Biochemist: A loop phenylalanine, surrounded by antibody side chains, stands out at this site on primate ArfGAP with dual PH domains 2.

The target sequence is: MGDRERNKKRLLELLQAAGTGNAHCADCGAADPDWASYKLGIFICLNCSGVHRNFPDISKVKSVRLDFWDDSIVEGLKGTMDSS

The starting antibody Fv is: VH: QVQLQESGPGLVKPSETLSLTCTVSGGGSISGFQLWGWIRQPPGKGLEWIGSILTRGLTKYNPSLKSRVTISVDTSKNQFSLKMNSMTAADTAVYYCARFEVYFSEDSPYYSTLYIEYWGQGTLVTVSS VL: QSALTQPPSVSGAPGQRVAISCTGSSANIGAGTAVHWYQQLPRTAPKLLIYGNDKRPSGVPDRFSGSQSGTSASLVITGLQPEDEADYFCQSRYSESYVLVFGTGTKVTVL

In silico complex, binder last:
Amino acid sequence: MGDRERNKKRLLELLQAAGTGNAHCADCGAADPDWASYKLGIFICLNCSGVHRNFPDISKVKSVRLDFWDDSIVEGLKGTMDSS
Amino acid sequence: QVQLQESGPGLVKPSETLSLTCTVSGGGSISGFQLWGWIRQPPGKGLEWIGSILTRGLTKYNPSLKSRVTISVDTSKNQFSLKMNSMTAADTAVYYCARFEVYFSEDSPYYSTLYIEYWGQGTLVTVSS
Amino acid sequence: QSALTQPPSVSGAPGQRVAISCTGSSANIGAGTAVHWYQQLPRTAPKLLIYGNDKRPSGVPDRFSGSQSGTSASLVITGLQPEDEADYFCQSRYSESYVLVFGTGTKVTVL
């Protein structure tokens, strides 16, 4: 399993983790978010990801499904989520 | 109807800090996923964006002003504010608070843009010795 | 840093058509970022007139229309009326920096 597939699996596991609230957009509450702010440690929907792009100094967004996630970015997202 | 009202001093001495507050009333609540900010207009001149804030505290400032500007939100009072340090005569303007909205392009959120959905009435701030 | 360029003034008689240009660059309008327009009546705050290049919010008459092509946008007023005498500003953003930018403003005079 390549790094791309492993990291996608890690992200899906974070999305599906019980009791985290990650099944809903952290901003608007929409179900099944497929974007993340990896600087803020939250999962967000497509529309909220577009809003966050207008604030690039504070939020950095990637698509869970379509973007490449290297190990350091996945670890950063997870670490920020755990500390909140 | 959302209504926005600026409050604060109309006169500021050079080198001092401007502090303005915007009070939100009429069905527009600050306690949501909403966008706020400030624009200014020197007398008889054009418009200049100062900065925008998402209720959660994400901010973006005009780079020409960023070193002197802070925008913040107080959700318990339905207010947001502007602080601008080191005022000079060039900062004399009408200051507008605003509610922003996002326009989403059909192509992707990458092309999203902010626009001003509602404007406050404006307050003149004069910087004079 | 640089504003979007608009003509300083345009004029027309009642019932006529006037057009206001808004010229940007490949770094803003030309990159596909939408253009929005505001009307500022004398001694009042600006008001949203057009958003998303060509969309009118509720309450804006259909004699106001917007379009975008290349690095420029246009606001057209048909059937010009005396109450249309105002300043008009376009607004967009830079594609990479997300910095909002306004046009230089156009005074419409009704003759």

Structural biologist: That residue is F55. Every structure and outcome here is computed, and none is confirmed by experiment. HC and LC mark the antibody's heavy and light chains, and unmarked residues are the target's. Numbering runs sequentially along each chain. The template is the best design so far.

Biochemist: Would HC I to L at position 30, V to G at 102 and P to I at 109 disrupt binding?

Structural biologist: HC I30 has no steady partner, HC V102 meets V51, and HC P109 meets L46. Yes, predicted binding is badly disrupted. No reliable pose emerges, and the three effects can't be separated.

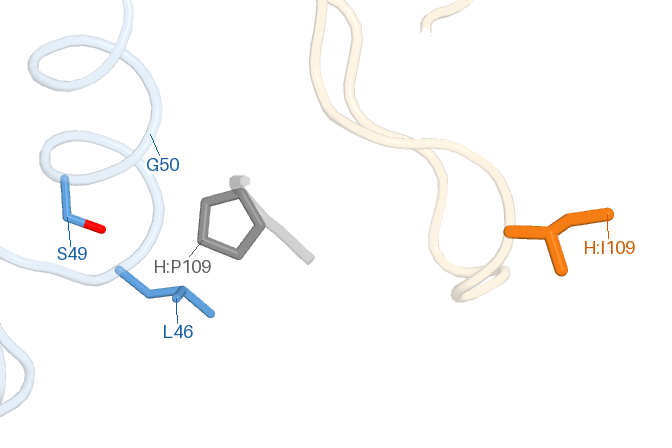
HC P to I at 109, overlaid on the earlier pose near L46, S49 and G50, with the old side chain gray, the new orange and target residues blue. Dashes in these pictures mark polar contacts in a single prediction; the text follows the consensus of the predictions, so the two can differ.

Biochemist: What is the net effect of HC L to K at 58, Y to F at 110 and L to P at 114?

Structural biologist: HC L58 nestles among L40, H52, F55 and I58, HC Y110 grazes R53, and HC L114 rests on N54. A large predicted loss, with no dependable pose. Charge in a greasy patch or proline in a binding loop could be responsible.

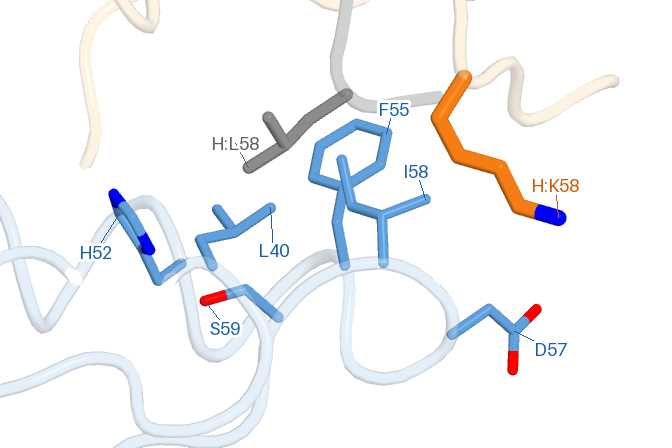
HC L to K at 58, with L40, H52, F55 and I58.

Biochemist: Tell me what HC L to A at 114 alone does to affinity.

Structural biologist: Trimming that CDR-H3 leucine beside N54 lowers predicted affinity sharply. The pose becomes uncertain, suggesting that its bulk supports the contact or the loop's shape.

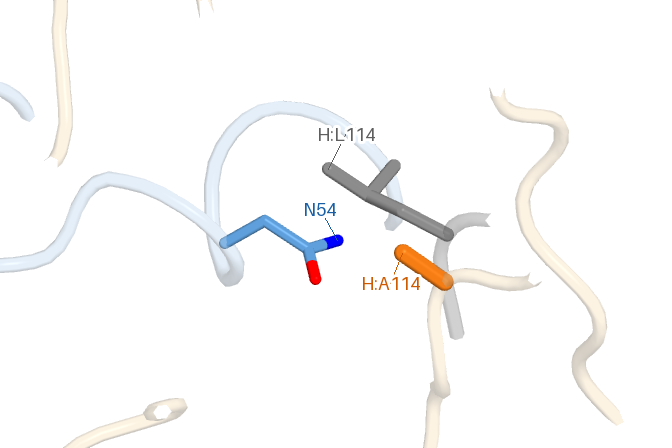
HC L to A at 114, with N54.

Biochemist: Tell me whether LC Y to E at 98 affects binding.

Structural biologist: This CDR-L3 tyrosine lies against R53, N54 and P56. It seems to: modelled binding weakens greatly, and the antibody finds no clear placement. Glutamate probably can't replace the ring's broad surface.

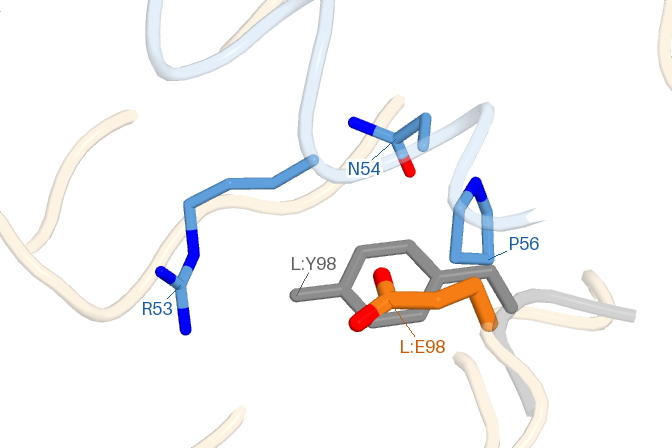
LC Y to E at 98, with R53, N54 and P56.

Biochemist: If built, would a variant with HC F to L at 33, HC T to I at 113 and LC Y to V at 98 beat the template?

Structural biologist: HC F33 contacts D27, HC T113 skims N54, and LC Y98 covers R53, N54 and P56. Probably not; it's predicted to fall far short, without a trustworthy pose. Losing the LC ring is one suspect.

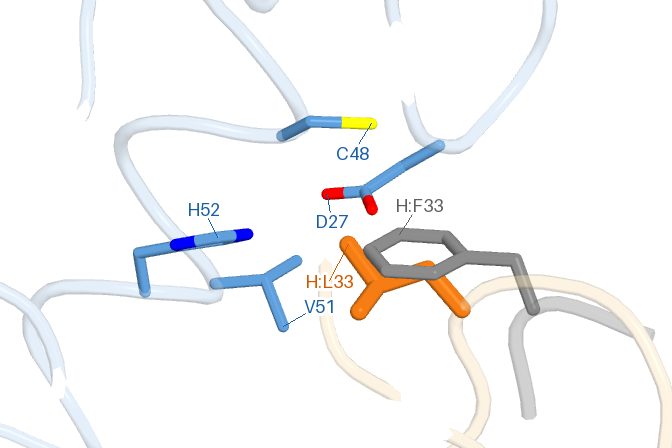
HC F to L at 33, overlaid on the earlier pose near D27, C48, V51 and H52.

Biochemist: Would HC I to S at 30 disrupt binding?

Structural biologist: That CDR-H1 isoleucine makes no lasting contact. No, the mutation enhances predicted binding and enters the template. Serine has no partner either, so the effect looks indirect. CDR-H3 gains contacts with L46, G50 and R53, while other HC contacts with H52, F55 and D57 disappear.

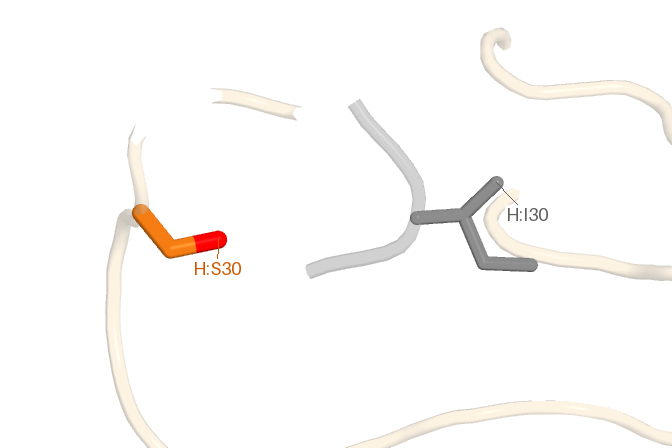
HC I to S at 30, with the old binder overlaid on the new pose.

Biochemist: What is the net effect of HC L to M at 35?

Structural biologist: This CDR-H1 leucine touches V51 and F55. A net loss in predicted binding. Methionine keeps only V51, and two hydrogen bonds to N54 vanish elsewhere, perhaps because the longer chain displaces its neighbors.

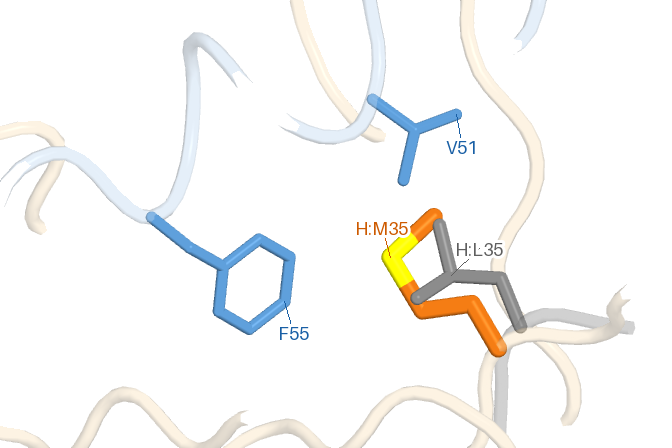
HC L to M at 35, with V51 and F55.

Biochemist: And what does HC L to A at 35 do to affinity?

Structural biologist: Shortening the same leucine against V51 and F55 raises predicted affinity, so this becomes the template. Alanine only brushes V51, but HC S52 regains F55. A small residue may let this surface settle better.

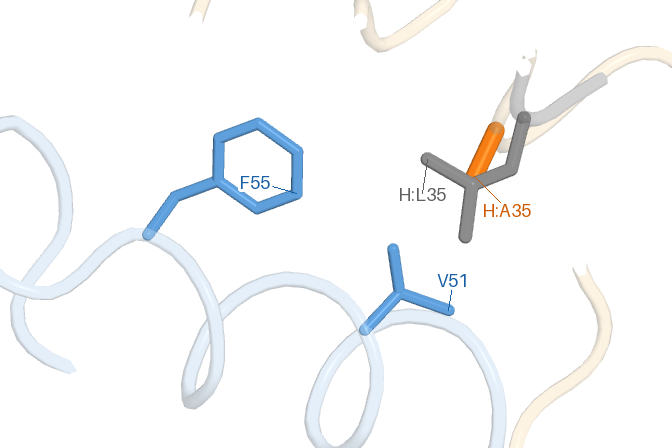
HC L to A at 35, with V51 and F55.

Biochemist: Tell me whether HC R to S at 56, HC E to D at 117 and LC R to F at 93 affect binding.

Structural biologist: HC R56 salt-bridges D27, hydrogen-bonds to A26's backbone and touches I42. HC E117 has no stable contact, and LC R93 hydrogen-bonds to N54. They seem to: predicted binding weakens. Serine merely grazes D27, and phenylalanine N54, so the lost polar bonds may share the blame.

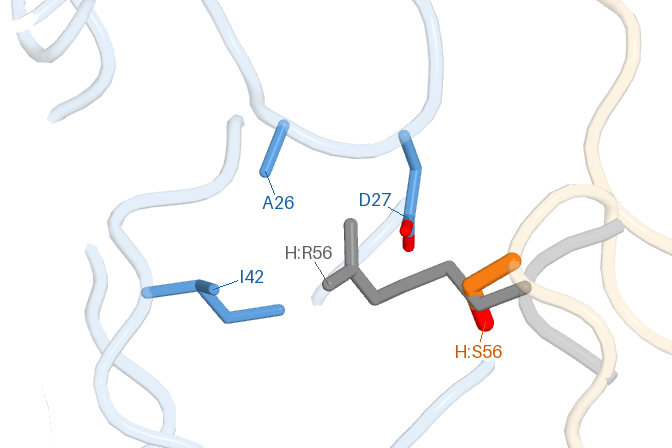
HC R to S at 56, with A26, D27 and I42.

Biochemist: Would HC Q to V at 34, if built, beat the template?

Structural biologist: The glutamine has no regular partner. Probably not; they're predicted to be even. Valine reaches D27, C48 and V51, yet those contacts bring no evident benefit, and the template stays.

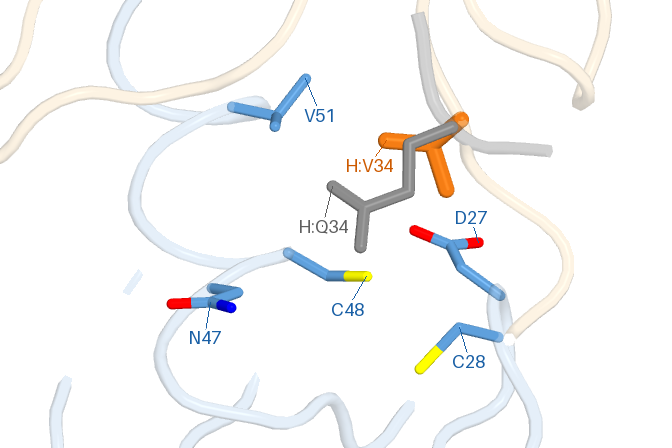
HC Q to V at 34, with D27, C48 and V51.

Biochemist: Would HC V to L at 102 disrupt binding?

Structural biologist: This CDR-H3 valine sits against G50 and V51. Yes, severely in the prediction, leaving no convincing pose. The space against the target helix is probably too tight for leucine.

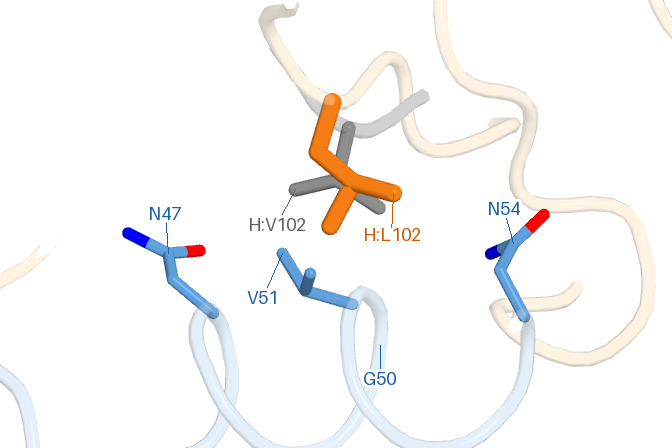
HC V to L at 102, with N47, G50, V51 and N54.

Biochemist: What is the net effect of LC Y to F at 98?

Structural biologist: The tyrosine spans R53, N54 and P56. No net effect is predicted, and tyrosine stays. Phenylalanine retains N54 and P56, suggesting that the ring matters more than the hydroxyl.

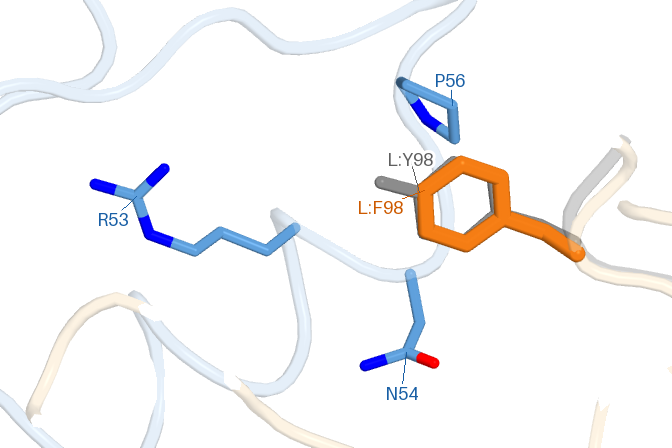
LC Y to F at 98, with R53, N54 and P56.

Biochemist: Tell me what HC F to G at 33, HC T to S at 59 and LC G to D at 32 do to affinity.

Structural biologist: HC F33 now only skims D27, HC T59 brushes F55 and I58, and LC G32 lacks a steady partner. They raise predicted affinity, and all three are kept. Glycine lightly touches D27, C28, C48 and V51, contacts at the other two positions are unchanged, and HC A35 gains F55. Removing the ring may allow a closer fit, but no mutation is isolated.

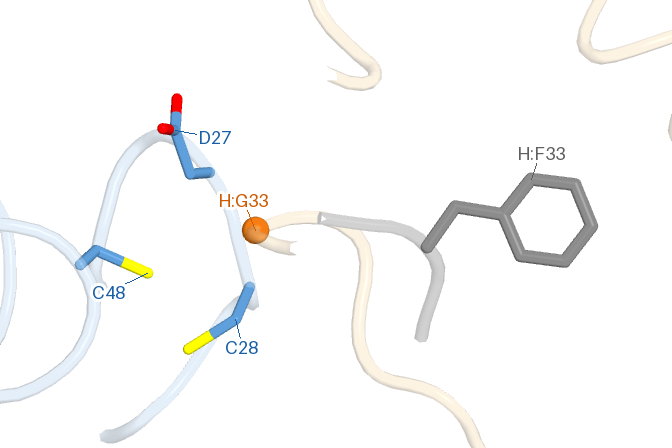
HC F to G at 33 near D27, C28 and C48, with the old binder overlaid on the new pose.

Biochemist: Do HC S to T at 59, LC R to H at 93 and LC L to Q at 100 affect binding?

Structural biologist: HC S59 grazes F55 and I58, LC R93 grazes N54, and LC L100 has no consistent contact. They don't appear to in the prediction, so none is kept. Threonine makes the same light contacts, and glutamine picks up the touch on N54 that histidine loses. These positions seem peripheral.

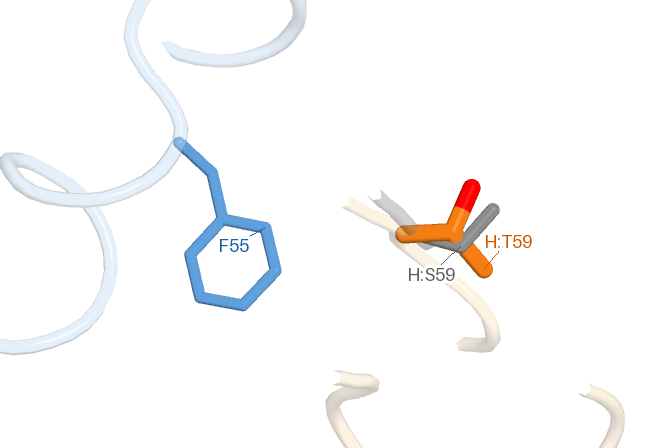
HC S to T at 59, with F55.

Biochemist: Would a variant with HC Q to V at 34, HC Y to V at 103 and LC S to T at 97 beat the template?

Structural biologist: Of these, only LC S97 reaches the target, faintly at P56. Probably not; a tie is predicted, and the template stands. That touch goes and HC V34 skims V51, apparently a minor exchange.

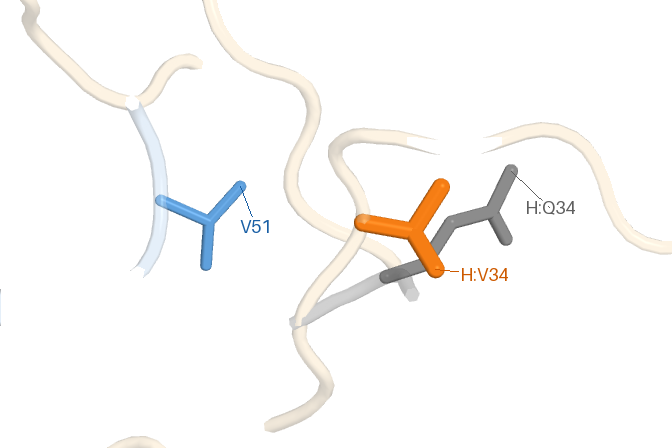
HC Q to V at 34, with V51.

Biochemist: Would HC S to D at 30, S to N at 59 and K to R at 60 disrupt binding?

Structural biologist: HC S30 has no partner, HC S59 brushes F55 and I58, and HC K60 contacts F55 and hydrogen-bonds to N54's backbone. No, predicted binding looks undisturbed, and the template stays. Arginine loses that bond but lies against F55 and P56, which may compensate.

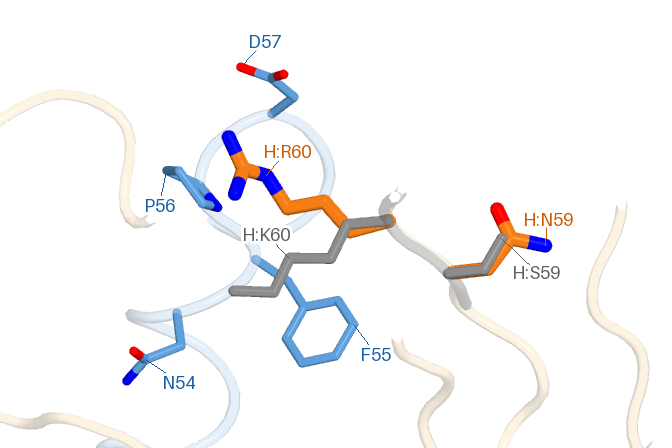
HC K to R at 60 and S to N at 59, with N54, F55, P56 and D57.

Biochemist: What is the net effect of HC G to S at 28, R to S at 56 and T to S at 113?

Structural biologist: HC G28 makes no steady contact, HC R56 pairs with D27, and HC T113 grazes N54. No net effect is predicted, so none is adopted. The salt bridge disappears, suggesting it is dispensable in this setting.

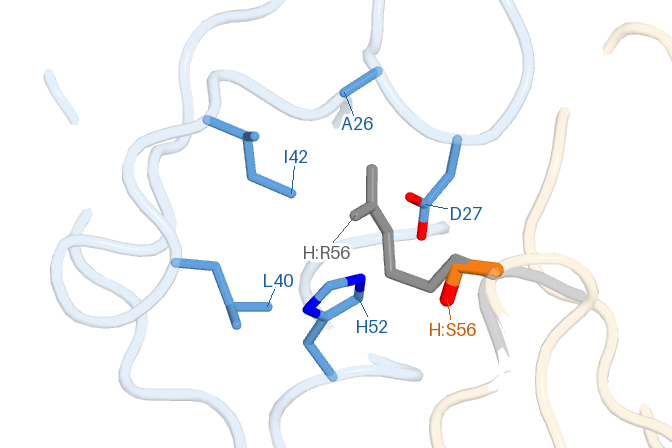
HC R to S at 56, with A26, D27 and I42.

Biochemist: Tell me what HC Y to M at 110 does to affinity.

Structural biologist: This CDR-H3 tyrosine now leans on W35 and hydrogen-bonds to D67. The mutation lowers predicted affinity. Methionine keeps W35 and adds a backbone hydrogen bond to R53, but losing D67 probably costs more.

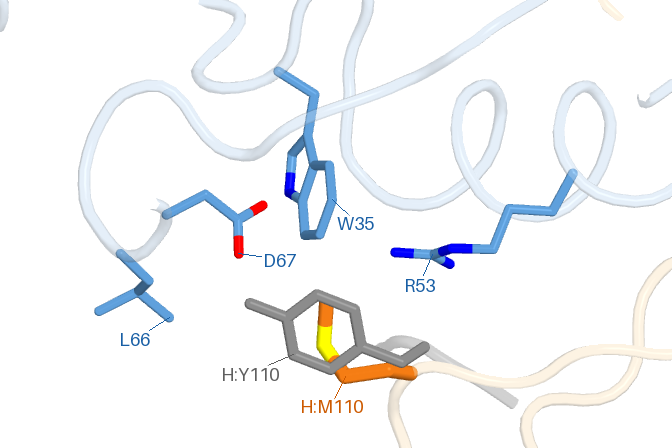
HC Y to M at 110, with W35, R53, L66 and D67.

Biochemist: Which design comes out best?

Structural biologist: The one carrying HC I to S at 30, F to G at 33, L to A at 35 and T to S at 59, plus LC G to D at 32. It is predicted to bind far better than the start, with a confidently modelled interface.

Its sequence is: VH: QVQLQESGPGLVKPSETLSLTCTVSGGGSSSGGQAWGWIRQPPGKGLEWIGSILTRGLSKYNPSLKSRVTISVDTSKNQFSLKMNSMTAADTAVYYCARFEVYFSEDSPYYSTLYIEYWGQGTLVTVSS VL: QSALTQPPSVSGAPGQRVAISCTGSSANIGADTAVHWYQQLPRTAPKLLIYGNDKRPSGVPDRFSGSQSGTSASLVITGLQPEDEADYFCQSRYSESYVLVFGTGTKVTVL

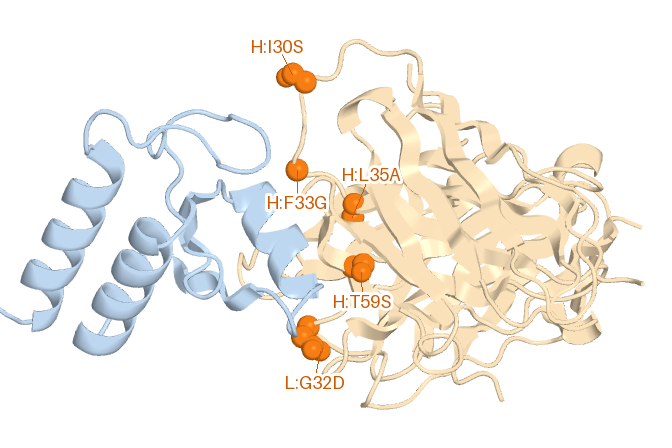
The final complex, with the target pale blue, the binder pale orange and side chains differing from the start as orange spheres.

Biochemist: What does this target want from a binder?

Structural biologist: The predictions favor a snug CDR-H3 along the helix from L46 to N54, with compact HC V102, aromatic HC F104, hydrogen-bonding HC S112 and bulky HC L114. They also favor HC Y110 reaching W35 and D67, and an aromatic ring at LC 98 beside N54 and P56. Hydrophobic HC L54 and HC L58 cover the patch around F55 and I58, though neither is tested alone.

In CDR-H1, smaller side chains fare better, namely serine at HC 30 and alanine at HC 35. The predictions argue against enlarging HC 102, lengthening HC 35, trimming HC 114, or giving up the rings at HC 110 and LC 98.